Nanobody variants against Aliivibrio fischeri pyrimidine/purine nucleoside phosphorylase

The target is pyrimidine/purine nucleoside phosphorylase from Aliivibrio fischeri.

Target sequence: MLTVNSYFEDKVKSIGFEQNSNAISVGVMLPGNYTFGTAAAEKMSVITGALTIKRSTDADWVTFSSGEDFSVEGNSSFEVKVEIETAYLCEYL

Starting nanobody sequence: QLQLVESGGGLVQAGGSMRLSCAASRNIGDYFVGWHRQAPGKQRELVAKILFGAANYADSVKGRFTISRDNTKNTVYLQMNSLKVEDTAVYYCAAIRLHDTPTYWGQGTQVTVSS

The two are predicted to dock like this:
């Protein structure tokens, strides 16, 4: 079953699904600044575009572009700056 | 804002089965939903969780418990089979929306497994 998710007044949308007992979502972020809370640890992969992020443990902002990925701890949060429409994959661990 | 109501608890003999329900006041398709339990004198522990249809279980209940969801009824279930006396606890439903802040808890439902 597919789950359609929408956040930040439709500026971020994703489709959630299960694959081999893993929760996964694929989504798009429009340009903007967002704060994401994490319930579970997440692995984020950038498909096209770029995400500039700052996790609670980061000293400074870090940019991830197409083909790159990063991890965020569960029970945490991270800030995201998006300058162009960006597609991503999120794996919930 | 989100309300969760558990039901289905009660008394059951060891080896028996029971199904708990967690009814939500609105659609919870984009929520992590978990069943936790607290036995007398013990800390509350997560026993099962589900996101999108992906389920995970504590080792102590794997193979015996099944978490599932019906989004058309805004309800999450815990099917408990092969119950043991050590499964006796108050069972709580908890939900947290993806990328959002507060965890919502139900009031709990008592499960008592007699030998």
């Amino acid at each position: 079953m597919l789950t359609v998710n929408s956040y930040f007044e439709d500026k971020v949308k994703s489709i959630g699904f299960e694959q081999n007992s893993n929760a996964i979502s694929v989504g798009v972020m429009l340009p903007g600044n967002y704060t994401f809370g994490t319930a579970a640890a997440e692995k984020m992969s950038v498909i096209t575009g770029a995400l500039t992020i700052k996790r609670s443990t980061d000293a400074d902002w870090v940019t991830f572009s197409s083909g790159e990925d990063f991890s965020v701890e569960g029970n945490s949060s991270f800030e995201v700056k998006v300058e162009i429409e960006t597609a991503y994959l999120c794996e919930y661990l | 804002q989100l309300q969760l109501v558990e039901s289905g608890g009660g008394l059951v003999q060891a080896g028996g089965s029971m199904r708990l329900s967690c009814a939500a006041s609105r659609n919870i398709g984009d929520y992590f939903v978990g069943w936790h339990r607290q036995a007398p004198g013990k800390q509350r522990e997560l026993v099962a969780k589900i996101l999108f249809g992906a389920a995970n279980y504590a080792d102590s209940v794997k193979g015996r418990f099944t978490i599932s969801r019906d989004n058309t009824k805004n309800t999450v279930y815990l099917q408990m089979n092969s119950l043991k006396v050590e499964d006796t606890a108050v069972y709580y439903c908890a939900a947290i929306r993806l990328h959002d802040t507060p965890t919502y808890w139900g009031q709990g439902t008592q499960v008592t497994v007699s030998s």

Every structure and binding outcome described here comes from computational prediction rather than measurement.

Step 1 is A54M in the binder's CDR2, which is predicted to impair binding. The alanine rests against target E18, N22 and A23, whereas the methionine variant cannot be placed reliably. The longer side chain may not fit so close to the target. The starting design remains the parent, meaning the best design so far, on which the next step builds.

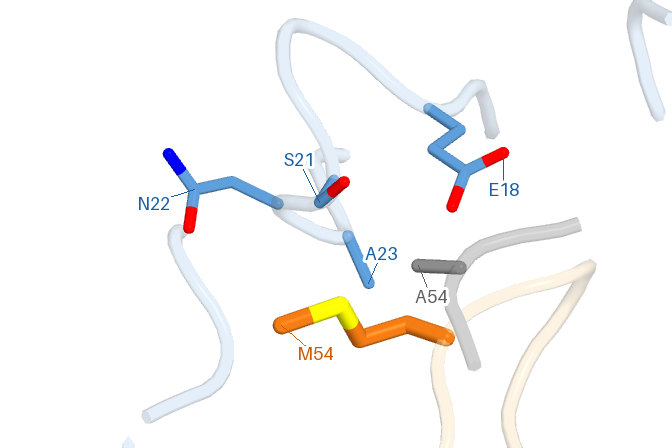
A54M near target E18, S21, N22 and A23, with the old side chain in gray, the new one in orange and target residues in blue. Only one of the repeated predictions is pictured each time, with dashes for its possible hydrogen bonds; the text follows the consensus of the predictions, so the two can differ.

Step 2 is N56R, also in CDR2. Owing to this substitution, the modelled complex strengthens. The asparagine has no consistent partner, while arginine hydrogen bonds to target N22 and the backbone of target S21. Its greater length presumably brings hydrogen bond donors within reach of both. N56R is carried forward.

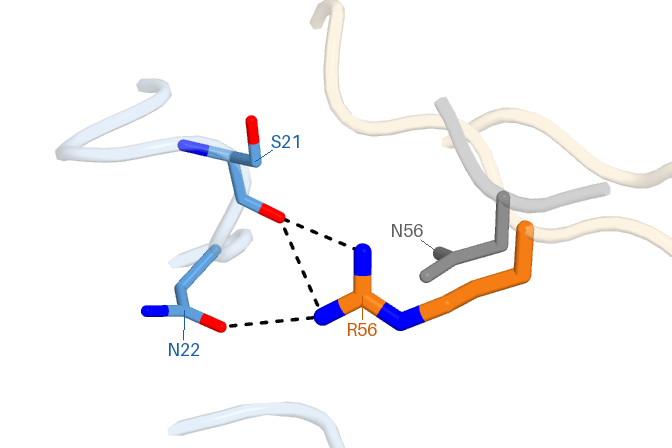
N56R with target S21 and N22.

In step 3, L51F+G53E in CDR2 produces far looser predicted binding than the parent. Binder L51 originally lies against target A23 and Y92, and G53 just grazes target E18. The variant has no dependable binding geometry. Phenylalanine could crowd the site, and glutamate could repel E18 or strain the turn, but their effects cannot be separated here. Neither is kept.

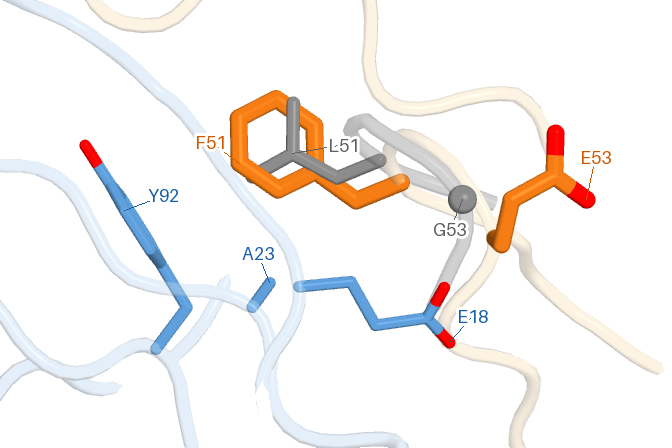
L51F+G53E with target E18, A23 and Y92.

Step 4 moves to CDR3: if the binder carries L98E, it is expected to bind less strongly. Leucine sits against the rings of target Y7 and Y92, and with glutamate the arrangement becomes uncertain. A carboxylate is costly to remove from water and probably suits these aromatic neighbours poorly. L98 stays.

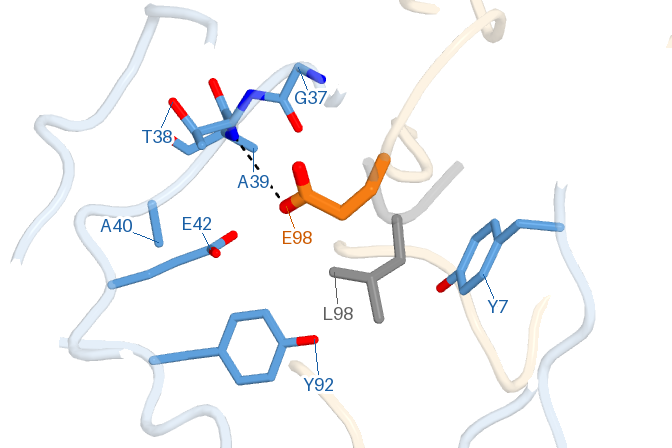
L98E among target residues including Y7, G37, E42 and Y92.

In step 5, the predicted outcome of D100P in CDR3 is a loss of binding. The aspartate only brushes target G37, so that contact hardly explains the result, and the variant's own contacts are unresolved. Proline may restrict the loop backbone to an unsuitable shape. The parent is unchanged.

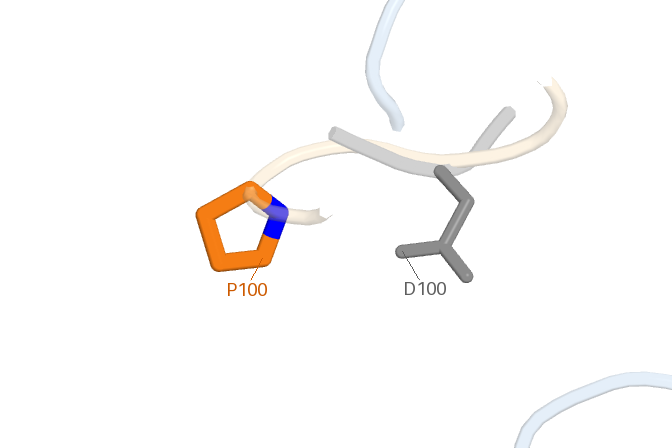
D100P, with the variant laid onto the parent's pose.

Step 6, H99K in CDR3, probably impairs binding, going by the prediction. Histidine contacts target F36 and Y92, hydrogen bonds to target E42, and shares a backbone hydrogen bond with target G37. Lysine could in principle pair with E42, but no trustworthy placement emerges. This suggests that a ring serves better here than a flexible, charged chain. The substitution is dropped.

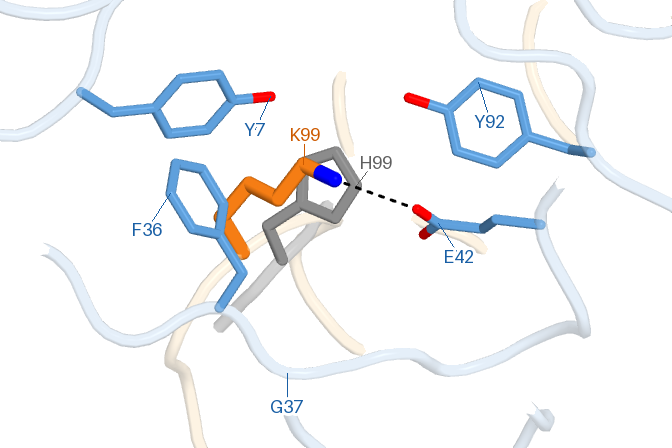
H99K with target Y7, F36, G37, E42 and Y92.

Step 7 is L51K in CDR2, and with it the modelled complex weakens greatly. Leucine's nonpolar contact with target A23 and Y92 gives way to a poorly defined complex. Burying a charge there is likely to be expensive. Step 3 is also consistent with a preference for a medium-sized aliphatic residue, and L51 is retained.

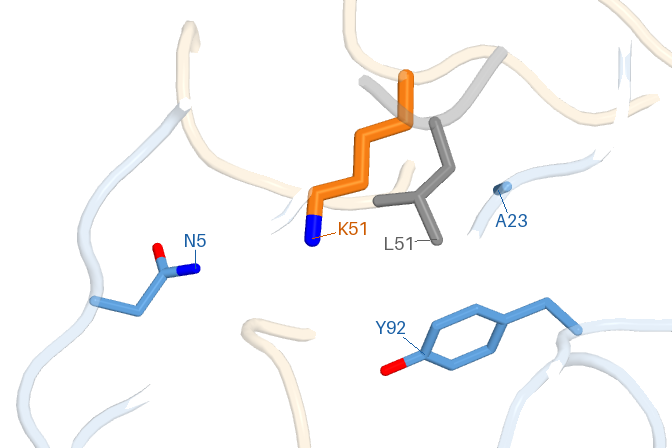
L51K with target N5, A23 and Y92.

In step 8, A54R+R56N in CDR2 gives much looser computed binding than the parent. Beforehand, binder A54 nestles against target N22 and A23, while R56 hydrogen bonds to target S21 and N22. Afterwards, neither position can be located with confidence. The pair undoes step 2 and adds bulk where methionine already fared poorly, so both substitutions plausibly contribute. Both are discarded.

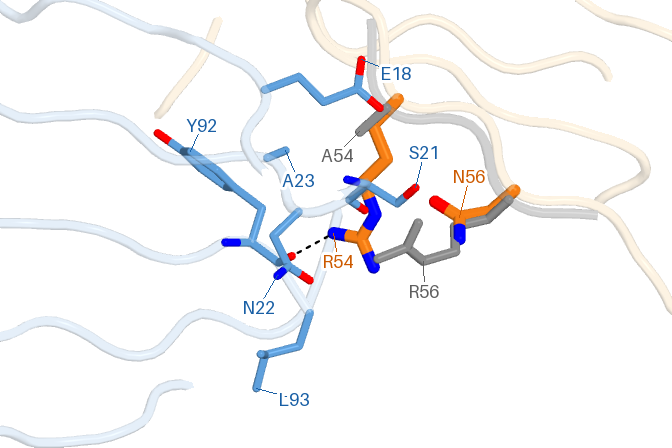
A54R+R56N with target residues including E18, S21, N22 and A23.

Step 9 is L98W. With this CDR3 substitution, the binder is expected to hold the target far less strongly. Leucine's fit against target Y7 and Y92 is replaced by no reliable arrangement. Since tryptophan is also hydrophobic, its size and rigid shape are the likelier problem. The parent keeps leucine.

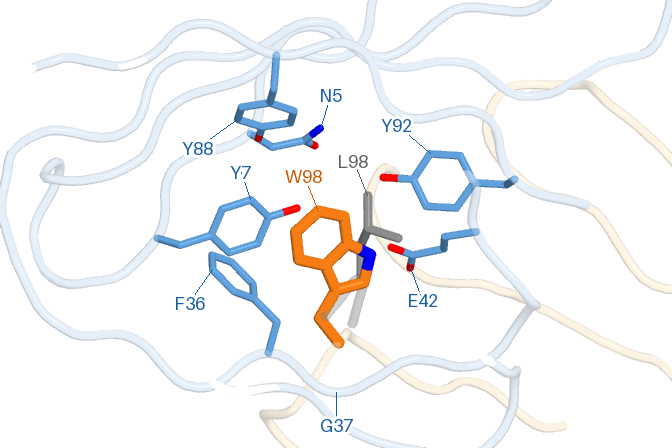
L98W among target residues including Y7, F36, Y88 and Y92.

In step 10, the outcome of F32W in CDR1 is a large gain in predicted binding. Phenylalanine touches target A39, A40 and Y92, while tryptophan in this model touches only A40. Elsewhere, binder D30 gains a hydrogen bond to target Y7, and binder L98 loses its contact with that tyrosine. These contacts do not readily explain so large a gain, though the bigger ring may seat the loops differently. F32W joins the parent.

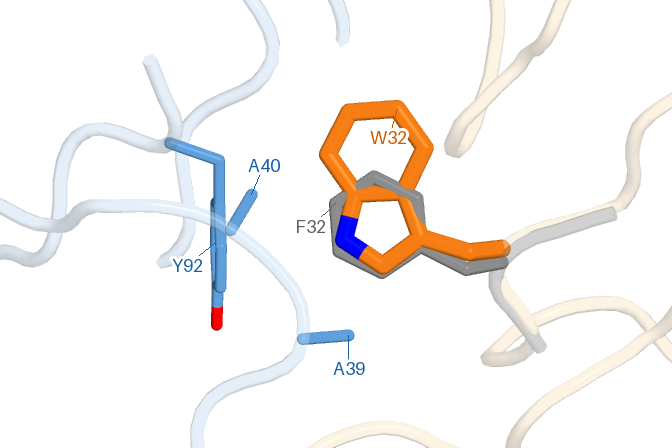
F32W with target A39, A40 and Y92.

Step 11, H99Y in CDR3, is predicted to impair binding. Tyrosine preserves the histidine's contacts with target Y7 and F36 and its backbone hydrogen bond with target G37. It also presses against target E42 and Y92 and hydrogen bonds to both. The added contacts leave the loss unexplained, a reminder that more interactions need not make a better design. The parent retains H99.

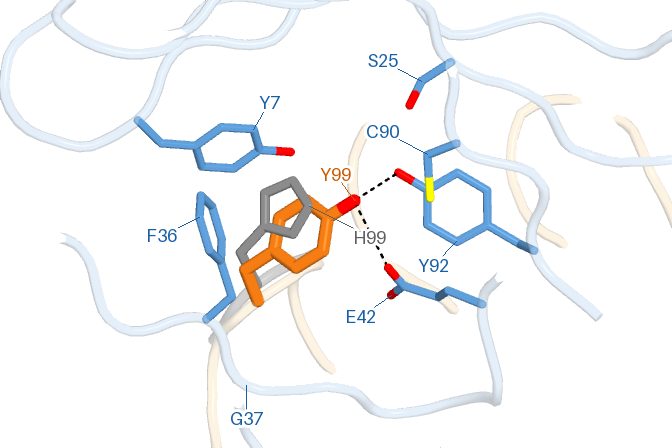
H99Y with target residues including Y7, F36, E42 and Y92.

Step 12 is H99Y+P102T in CDR3. Owing to this pair, the modelled complex strengthens. Binder Y99 again keeps the histidine's contacts with target Y7, F36 and G37, but now hydrogen bonds to target Y88. Binder W32 also gains contact with target A39. Neither proline nor threonine at binder position 102 engages the target consistently, yet P102T is the only difference from step 11. Replacing the proline may let the loop orient the tyrosine better, although P102T is not tested alone. Both substitutions are carried forward.

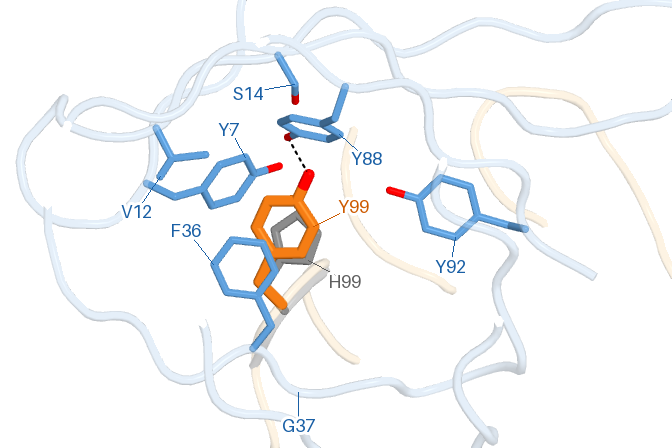
H99Y from step 12, with target residues including Y7, F36, G37 and Y88.

In step 13, L98V in CDR3 produces looser predicted binding than the parent. In this parent, leucine reaches both target Y7 and Y92, whereas valine reaches only Y92, probably because it is too short to span them. Binder R56 also loses its hydrogen bond to target N22. New contacts from binder F52 to target I24 and binder Y99 to target Y92 apparently do not compensate. L98 stays.

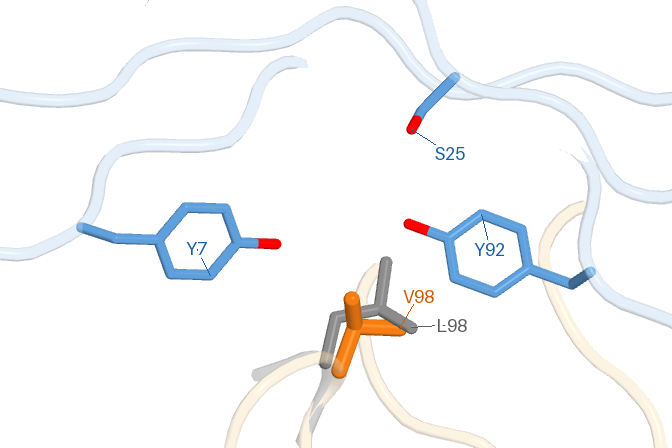
L98V with target Y7, S25 and Y92.

In step 14, if the binder takes L98R instead, it is expected to bind far less strongly. Arginine keeps target Y92 but trades Y7 for F36, adding a backbone hydrogen bond with target G37 and a salt bridge with target E42. Meanwhile, binder R97 loses its hold on target Y7 and the S6 backbone, and binder Y99 loses target F36. The arginine seems to win its contacts at its neighbours' expense, and it is not kept.

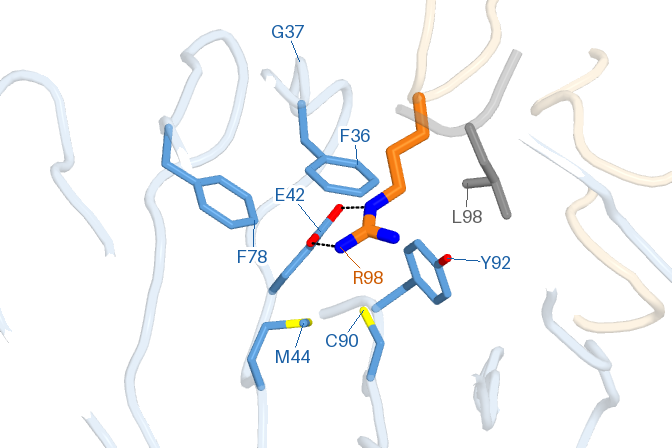
L98R with target residues including F36, G37, E42 and Y92.

In step 15, the computed outcome of W32F, a reversion in CDR1, is a loss of binding. Both rings meet target A39, A40 and Y92, and binder Y99 gains a hydrogen bond to target Y92, so the contacts offer no clear cause. Together with step 10, the result suggests that the broader indole covers this patch better. W32 remains.

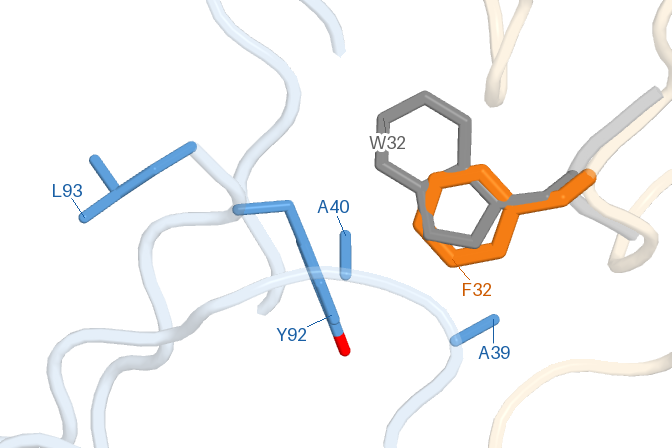
W32F with target A39, A40, Y92 and L93.

Step 16, D100Y in CDR3, makes no real difference to predicted binding. Aspartate only skims target G37 and T38, while tyrosine lies against target Y7 and F8 and hydrogen bonds to the F8 backbone. Binder Y99 also picks up target F8 and V12. The contacts do not show why this brings no benefit, and the parent keeps D100.

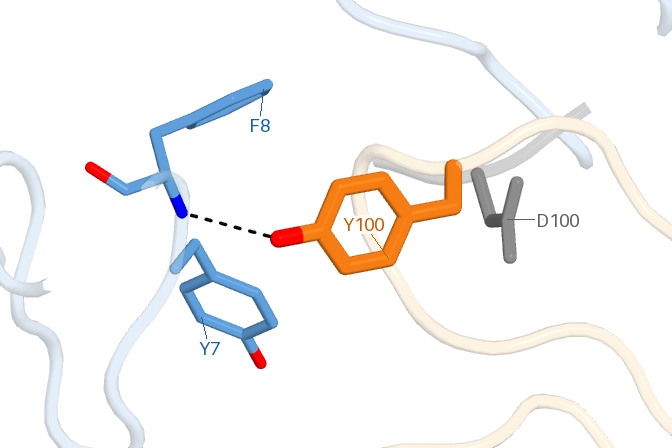
D100Y with target Y7 and F8.

The best design overall is the one from step 12, carrying F32W+N56R+H99Y+P102T. It is predicted to bind far better than the starting nanobody, with moderate confidence in the modelled interface.

Final sequence: QLQLVESGGGLVQAGGSMRLSCAASRNIGDYWVGWHRQAPGKQRELVAKILFGAARYADSVKGRFTISRDNTKNTVYLQMNSLKVEDTAVYYCAAIRLYDTTTYWGQGTQVTVSS

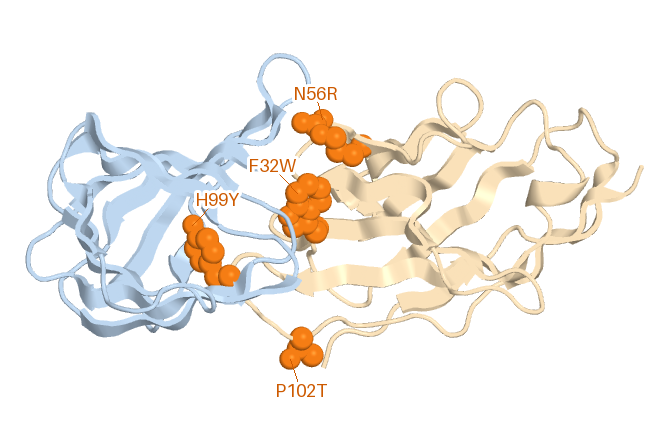
The whole final complex, with the target in pale blue, the binder in pale orange and the side chains of F32W+N56R+H99Y+P102T as orange spheres.

For this target, the predictions favor closely fitted hydrophobic side chains around target Y7 and Y92, supported by hydrogen bonds. In the binder's CDR1, tryptophan is preferred to phenylalanine at position 32, against target A39, A40 and Y92. In CDR2, they favor leucine at 51, a small residue such as alanine at 54, and a long hydrogen bond donor such as arginine at 56 to reach target S21 and N22. In CDR3, leucine at 98 spans the two target tyrosines, and position 99 suits a ring beside target F36, with tyrosine beating histidine only when P102T accompanies it. Binder D30, F52, I96 and R97 also line the interface, but no alternatives to them are tested.

The predictions argue against lysine at binder positions 51 and 99, long side chains at 54, the L51F+G53E pair, proline at 100, and charged, shorter or much bulkier residues at 98. Even a new salt bridge or extra hydrogen bonds can accompany a predicted loss, so check what each substitution does to its neighbours' contacts as well as its own.